The target is a P-II family nitrogen regulator from a Planctomycetota bacterium.

Target sequence: MPLHWFLAGRCADVSLRFEAIVRPQKAEQLCIALSDTDMVRALQAIECQGSGTRSPTAGSEADLLPKVALTGIIEDDDAEAVLEILRHHASTGRRGDGKIFLSRVVSES

Starting binder: SYRWVDMTLEEVEKYAKEEGYKMEVEKEGEEDDSVTVILRDSKGKIVAAAGWINDDEKSFKFGVPVEQ

Folding the sequences together gives this model.
């Protein structure tokens, strides 16, 4: 039985990419929590400016809050758990805590 | 391919109904300060999700397929 037909079926169901913009003080604990679950592949953390529009030489008096962009690949069956971890750990109760995105990884023909 | 569109919660709900997705919403805070939505297909698999956490804009950056 050729191995490639198993892979084709699995590719149809497999992966979501998440992206979360969070406060730096939450990023480390999020990375630890996500790594400990063993659900996330290719986890990256990149320091950036909080507004996004300030990442280049944007105005210096706007939001000066540093942020971290976390990205990773997860199975769709794990998405609810990952979303809960992200939502739970990112909140401080202050304005501008973050945003979360998930989308299916695009299949290529 | 995806394009990012700004959508309110109500607009995401309308999109989900038109596409036949099941929409799940989690809200926290008294004024919807934090909201997460999950869209699932008829098999229960997640198609997309988005959320904000203590956000003043109260809108999602939602990715929709270009081919829809």
């Amino acid at each position: 039985m050729p191995l490639h037909w198993f892979l084709a079926g699995r590719c149809a169901d497999v992966s979501l990419r998440f992206e979360a913009i969070v406060r730096p003080q939450k990023a480390e604990q999020l990375c630890i929590a996500l790594s400990d679950t063993d659900m996330v592949r290719a986890l990256q953390a990149i320091e950036c400016q909080g507004s996004g529009t300030r990442s280049p030489t944007a105005g210096s008096e706007a939001d000066l809050l540093p942020k971290v962009a976390l990205t990773g690949i997860i199975e769709d069956d794990d998405a609810e758990a990952v979303l809960e971890i992200l939502r739970h750990h990112a909140s401080t109760g202050r304005r501008g805590d973050g945003k979360i995105f998930l989308s299916r990884v695009v299949s290529e023909s | 391919s995806y394009r990012w569109v700004d959508m309110t919660l109500e607009e995401v709900e309308k999109y989900a109904k038109e596409e036949g997705y099941k929409m799940e919403v989690e809200k926290e805070g008294e004024e919807d300060d934090s909201v997460t939505v999950i869209l699932r297909d008829s098999k229960g698999k997640i198609v997309a999700a988005a959320g904000w956490i203590n956000d003043d804009e109260k809108s999602f950056k939602f990715g929709v397929p270009v081919e829809q």

Every structure and outcome here is computed, not measured.

Problem: Does changing the binder's serine 1 to lysine, glutamate 26 to leucine and alanine 49 to serine render it less effective in the model?

Solution: Yes, it is predicted to bind less well than the baseline, our best design so far. Binder Ala49 pairs backbones with target Leu102 and rests against it, a setting that may disfavor polar serine. The candidate has no reliable placement, so its contacts are unknown.

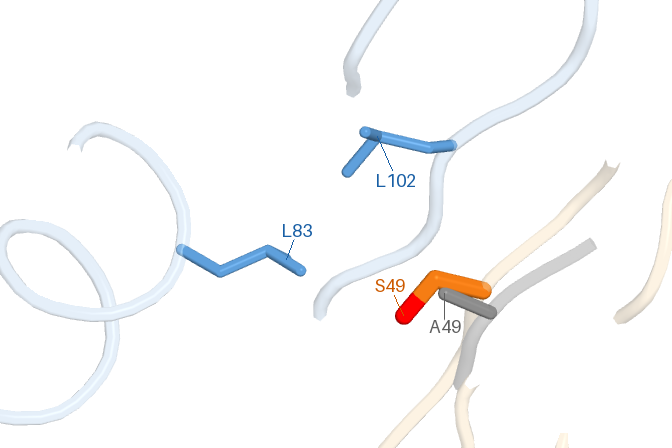
Alanine 49 to serine near target Leu83 and Leu102, with the old side chain gray, the new orange and the target blue. These views use one predicted model apiece and draw its polar contacts as dashes; a bond that most other predictions lack is treated as absent in the text.

Problem: Does changing tyrosine 2 to alanine, lysine 45 to proline and isoleucine 46 to aspartate improve or worsen predicted binding?

Solution: It worsens it, leaving the placement uncertain. Proline cannot keep Lys45's salt bridge to target Asp77, and aspartate brings charge where Ile46 meets the target's nonpolar Leu16 and Ala79. Either could matter.

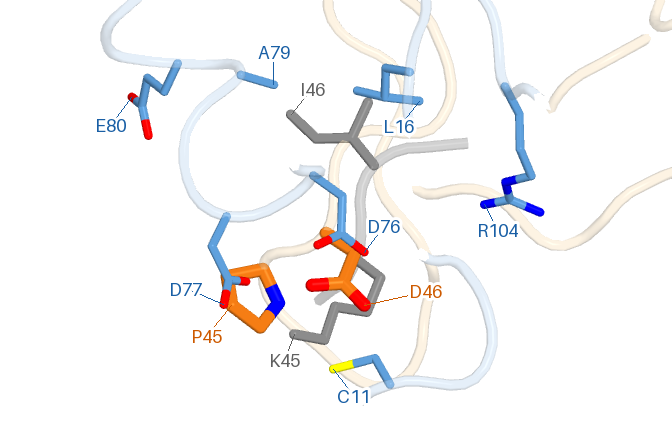
Lysine 45 to proline and isoleucine 46 to aspartate near target Leu16, Asp77 and Ala79.

Problem: If we change alanine 49 to leucine and asparagine 54 to aspartate, do we lose predicted affinity?

Solution: Yes, it falls sharply, and no dependable complex emerges. Binder Asn54 hydrogen-bonds to target Ser91 and Asp97. Aspartate lacks its side-chain donor and might repel Asp97, while leucine may crowd the paired strands.

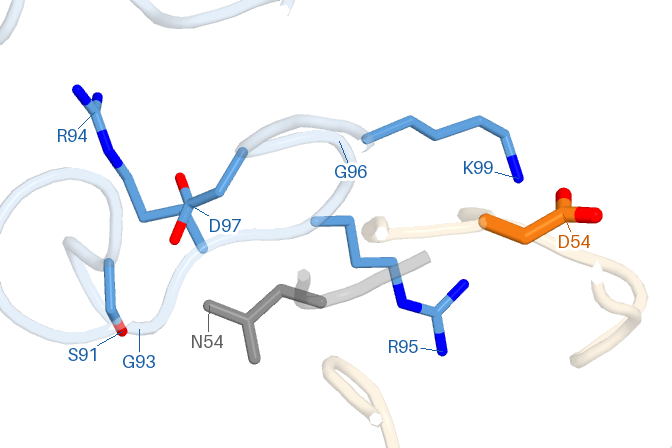
Asparagine 54 to aspartate, overlaid on the baseline pose near target Ser91 and Asp97.

Problem: Does changing alanine 49 to tryptophan, isoleucine 53 to leucine and asparagine 54 to tryptophan disrupt the modelled association?

Solution: Yes, severely. Binder Ile53 pairs backbones with target Asp97 and Gly98 and nestles against Ile100. Leucine reshapes that side chain and the tryptophans add bulk, but without a trustworthy structure, crowding is only a guess.

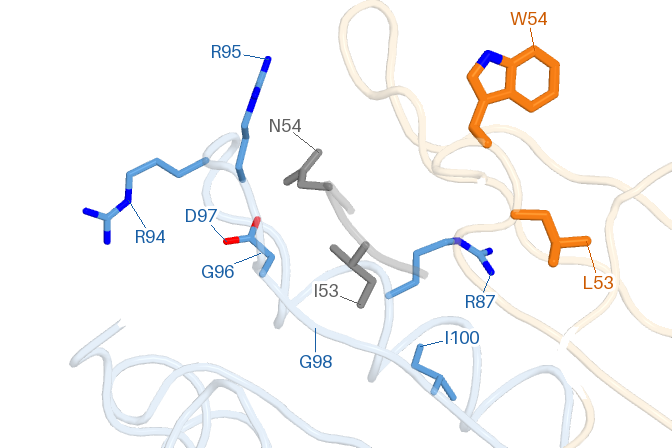
Isoleucine 53 to leucine and asparagine 54 to tryptophan, overlaid near target Asp97, Gly98 and Ile100.

Problem: Does changing glutamate 24 to tyrosine and alanine 49 to serine make the binder less effective in the model?

Solution: Yes, predicted binding weakens and the placement is unclear. Binder Glu24 has no lasting target contact to lose, so suspicion returns to serine beside target Leu102, although it is never tested alone.

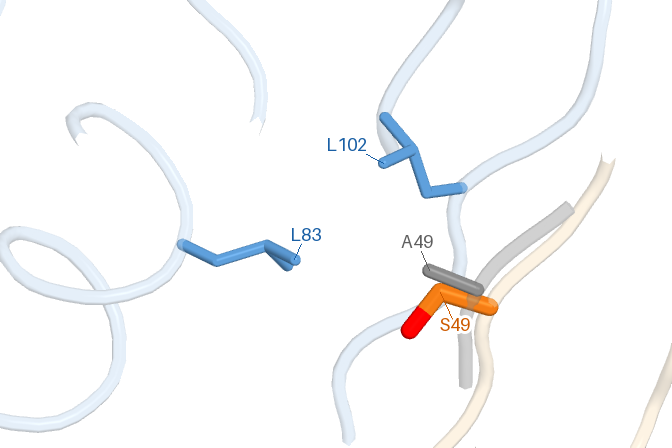
Alanine 49 to serine near target Leu83 and Leu102.

Problem: Is predicted binding improved or worsened by changing glutamate 26 to aspartate, alanine 48 to leucine and aspartate 55 to arginine?

Solution: Neither; it looks neutral, and the baseline stays. Leu48 reaches target Ser103, but binder Asp56 loses its salt bridge to target Arg95, which the new Arg55 grazes. Gains and losses may cancel.

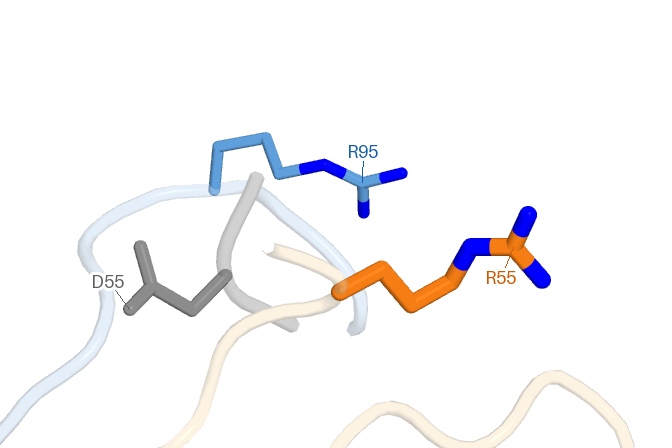
Aspartate 55 to arginine near target Arg95.

Problem: If we change alanine 49 to glutamine, glycine 51 to serine and asparagine 54 to arginine, does computed affinity fall?

Solution: Yes, steeply, with no credible placement. Binder Gly51 pairs backbones with target Ile100. Larger polar groups at 49 and 51 may suit their nonpolar neighbors poorly, and arginine probably cannot reproduce Asn54's short-reach hydrogen bonds.

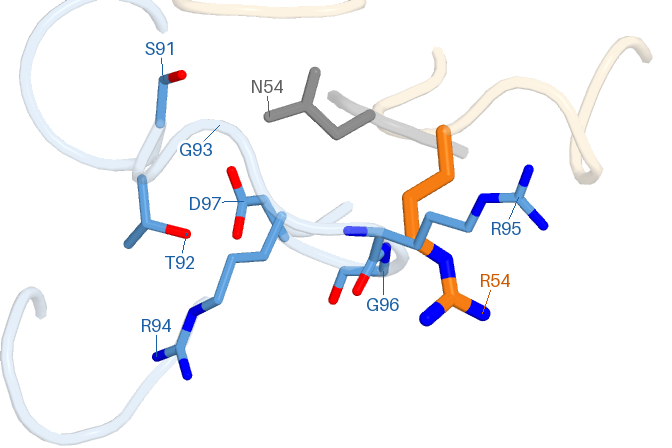
Asparagine 54 to arginine, overlaid on the target loop from Ser91 to Asp97.

Problem: Is the modelled association disrupted by changing arginine 40 to tyrosine, alanine 49 to leucine and isoleucine 53 to glutamine?

Solution: Yes, badly, and the complex is unresolved. Tyrosine cannot keep Arg40's salt bridge to target Glu80, glutamine puts a polar group by target Ile100, and position 49 grows again. The causes cannot be separated.

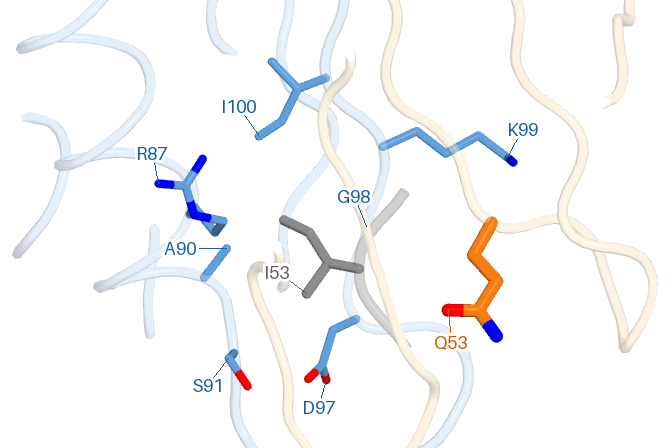
Isoleucine 53 to glutamine, overlaid near target Ser91, Asp97 and Ile100.

Problem: Does changing aspartate 41 to asparagine and asparagine 54 to threonine leave the binder less effective in the model?

Solution: Yes, predicted binding declines, and the placement is doubtful. Asparagine removes the charge behind Asp41's salt bridge to target Arg104. Threonine, though polar, may be too short to replace Asn54.

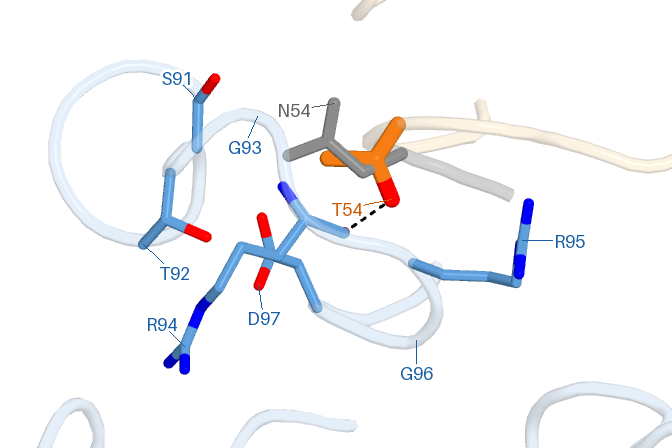
Asparagine 54 to threonine near target Ser91, Gly93 and Asp97.

Problem: Does changing isoleucine 46 to glutamate and glycine 51 to tryptophan help or hurt predicted binding?

Solution: It hurts greatly, yielding no convincing complex. Charge again replaces the nonpolar contact with target Leu16, and tryptophan probably cannot fit where the binder's backbone meets target Ile100.

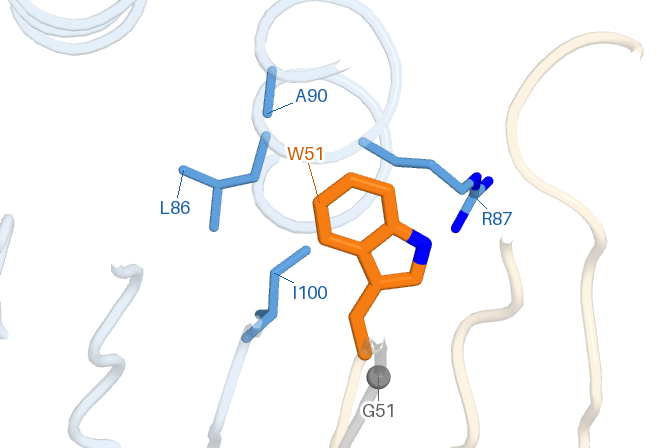
Glycine 51 to tryptophan, overlaid near target Leu86, Arg87, Ala90 and Ile100.

Problem: If we change tryptophan 4 to tyrosine and glutamate 57 to aspartate, do we lose predicted affinity?

Solution: No, it holds about level, and the baseline stays. Trp4 only brushes target Phe101, whereas tyrosine rests on it and hydrogen-bonds to target Glu19. Binder Asp57 gains a salt bridge to target Lys99. The contacts do not explain why no benefit follows.

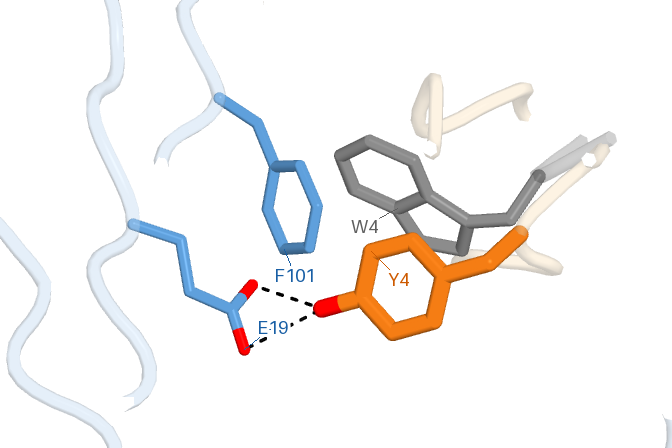
Tryptophan 4 to tyrosine near target Glu19 and Phe101.

Problem: Does changing serine 1 to valine, tryptophan 52 to phenylalanine and asparagine 54 to phenylalanine disrupt the modelled association?

Solution: Yes, it weakens and the placement becomes unreliable. Binder Ser1 and Trp52 make only glancing contacts, so the likelier cause is losing Asn54's side-chain hydrogen bonds.

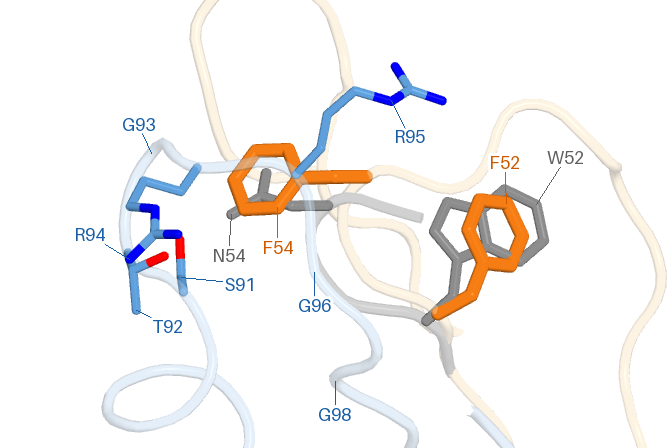
Tryptophan 52 and asparagine 54, each to phenylalanine, near target Ser91, Gly93 and Gly98.

Problem: Does changing glutamate 26 to lysine, lysine 45 to phenylalanine and glycine 51 to alanine render the binder less effective in the model?

Solution: No, it is predicted to be more effective and becomes the baseline. The binder shifts, and Lys26 forms a salt bridge to target Glu80. Phe45 trades the bridge to target Asp77 for contact with Ala12, Val14 and Asp76. Ala51 keeps the backbone pairing and now presses on target Ile100, suggesting room for a methyl group. Any of these may contribute.

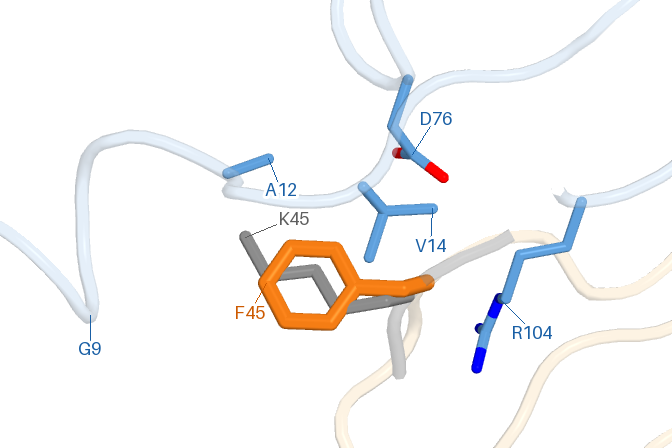
Lysine 45 to phenylalanine near target Ala12, Val14 and Asp76.

Problem: Does changing lysine 61 to threonine and proline 65 to glutamate improve or worsen predicted binding?

Solution: It improves it, and both changes carry forward. Neither position has a steady target contact beforehand; afterwards Thr61 only skims target Lys99 and Phe101. The binder shifts, bringing Ile38 against target Glu80 and Leu83 and letting Thr36 hydrogen-bond to target Arg87, while Lys26 loses its bridge. The benefit may be indirect, perhaps because both new residues suit a strand.

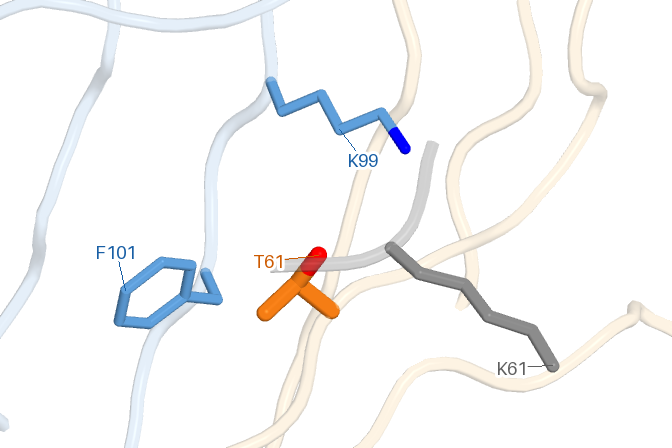
Lysine 61 to threonine near target Lys99 and Phe101.

Problem: If we change lysine 26 to methionine, aspartate 41 to serine and aspartate 56 to glutamate, do we lose computed affinity?

Solution: Yes, heavily, so the baseline stays. Glu56 keeps the salt bridge to target Arg95, and position 26 has no steady contact either way. Ser41 loses the bridge to target Arg104, the likeliest cause, though binder Ile38 and Ile46 also lose some packing.

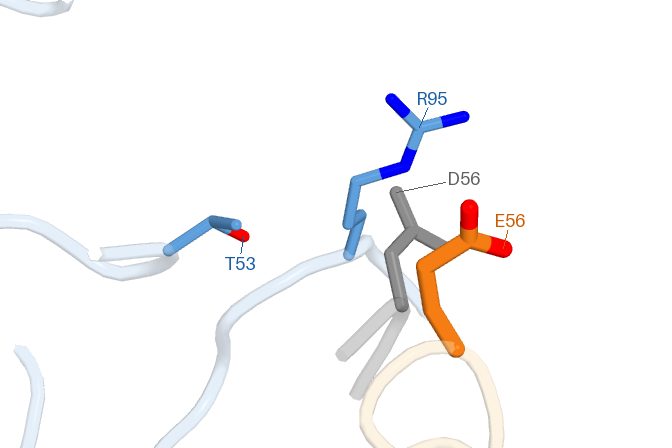
Aspartate 56 to glutamate near target Thr53 and Arg95.

Problem: Does changing tryptophan 4 to phenylalanine, tryptophan 52 to valine and glycine 63 to lysine disrupt the modelled association?

Solution: No, association is predicted to strengthen, and these changes are kept. Phe4 settles against target Phe101, which tryptophan only brushed, and Lys63 reaches target Ser103, where glycine had no steady contact. Val52 remains marginal. The added packing may outweigh losses such as binder Thr36's hydrogen bond to target Arg87.

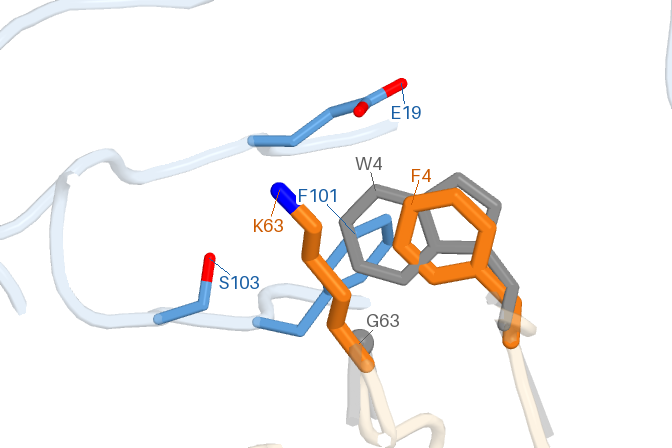
Tryptophan 4 to phenylalanine and glycine 63 to lysine near target Glu19, Phe101 and Ser103.

This candidate is the best overall, with a confidently modelled interface and far better predicted binding than the start: SYRFVDMTLEEVEKYAKEEGYKMEVKKEGEEDDSVTVILRDSKGFIVAAAAVINDDEKSFTFKVEVEQ

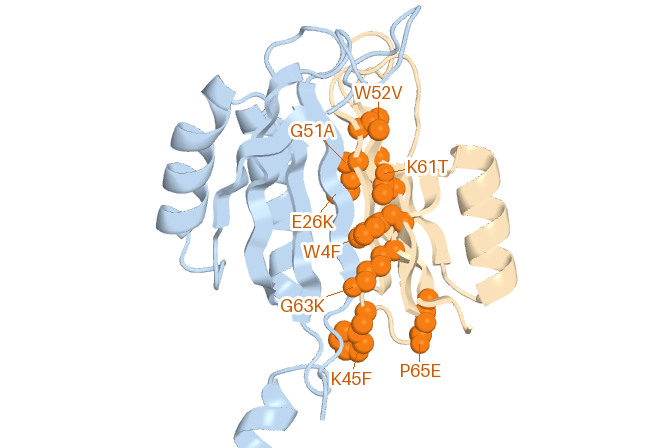
The final complex, with the target pale blue, the binder pale orange and changed side chains as orange spheres.

The predictions favor a binder strand paired with the target's Asp97 to Leu102, with small alanines at binder positions 49 and 51, isoleucine at 53 and asparagine at 54 to hydrogen-bond with target Ser91 and Asp97. Around it they favor nonpolar binder residues: Ile46 on target Leu16, Ile38 on Leu83, Phe45 against Asp76 and Phe4 on Phe101. Charges are best complementary, with binder Asp41 facing target Arg104, Asp56 facing Arg95, and Arg40 and Lys26 facing Glu80.

They disfavor bulky or polar side chains at binder positions 49 and 51, acids at 46, neutralizing Asp41, and replacing Ile53 or Asn54. Because changes always come in groups, each preference remains an inference.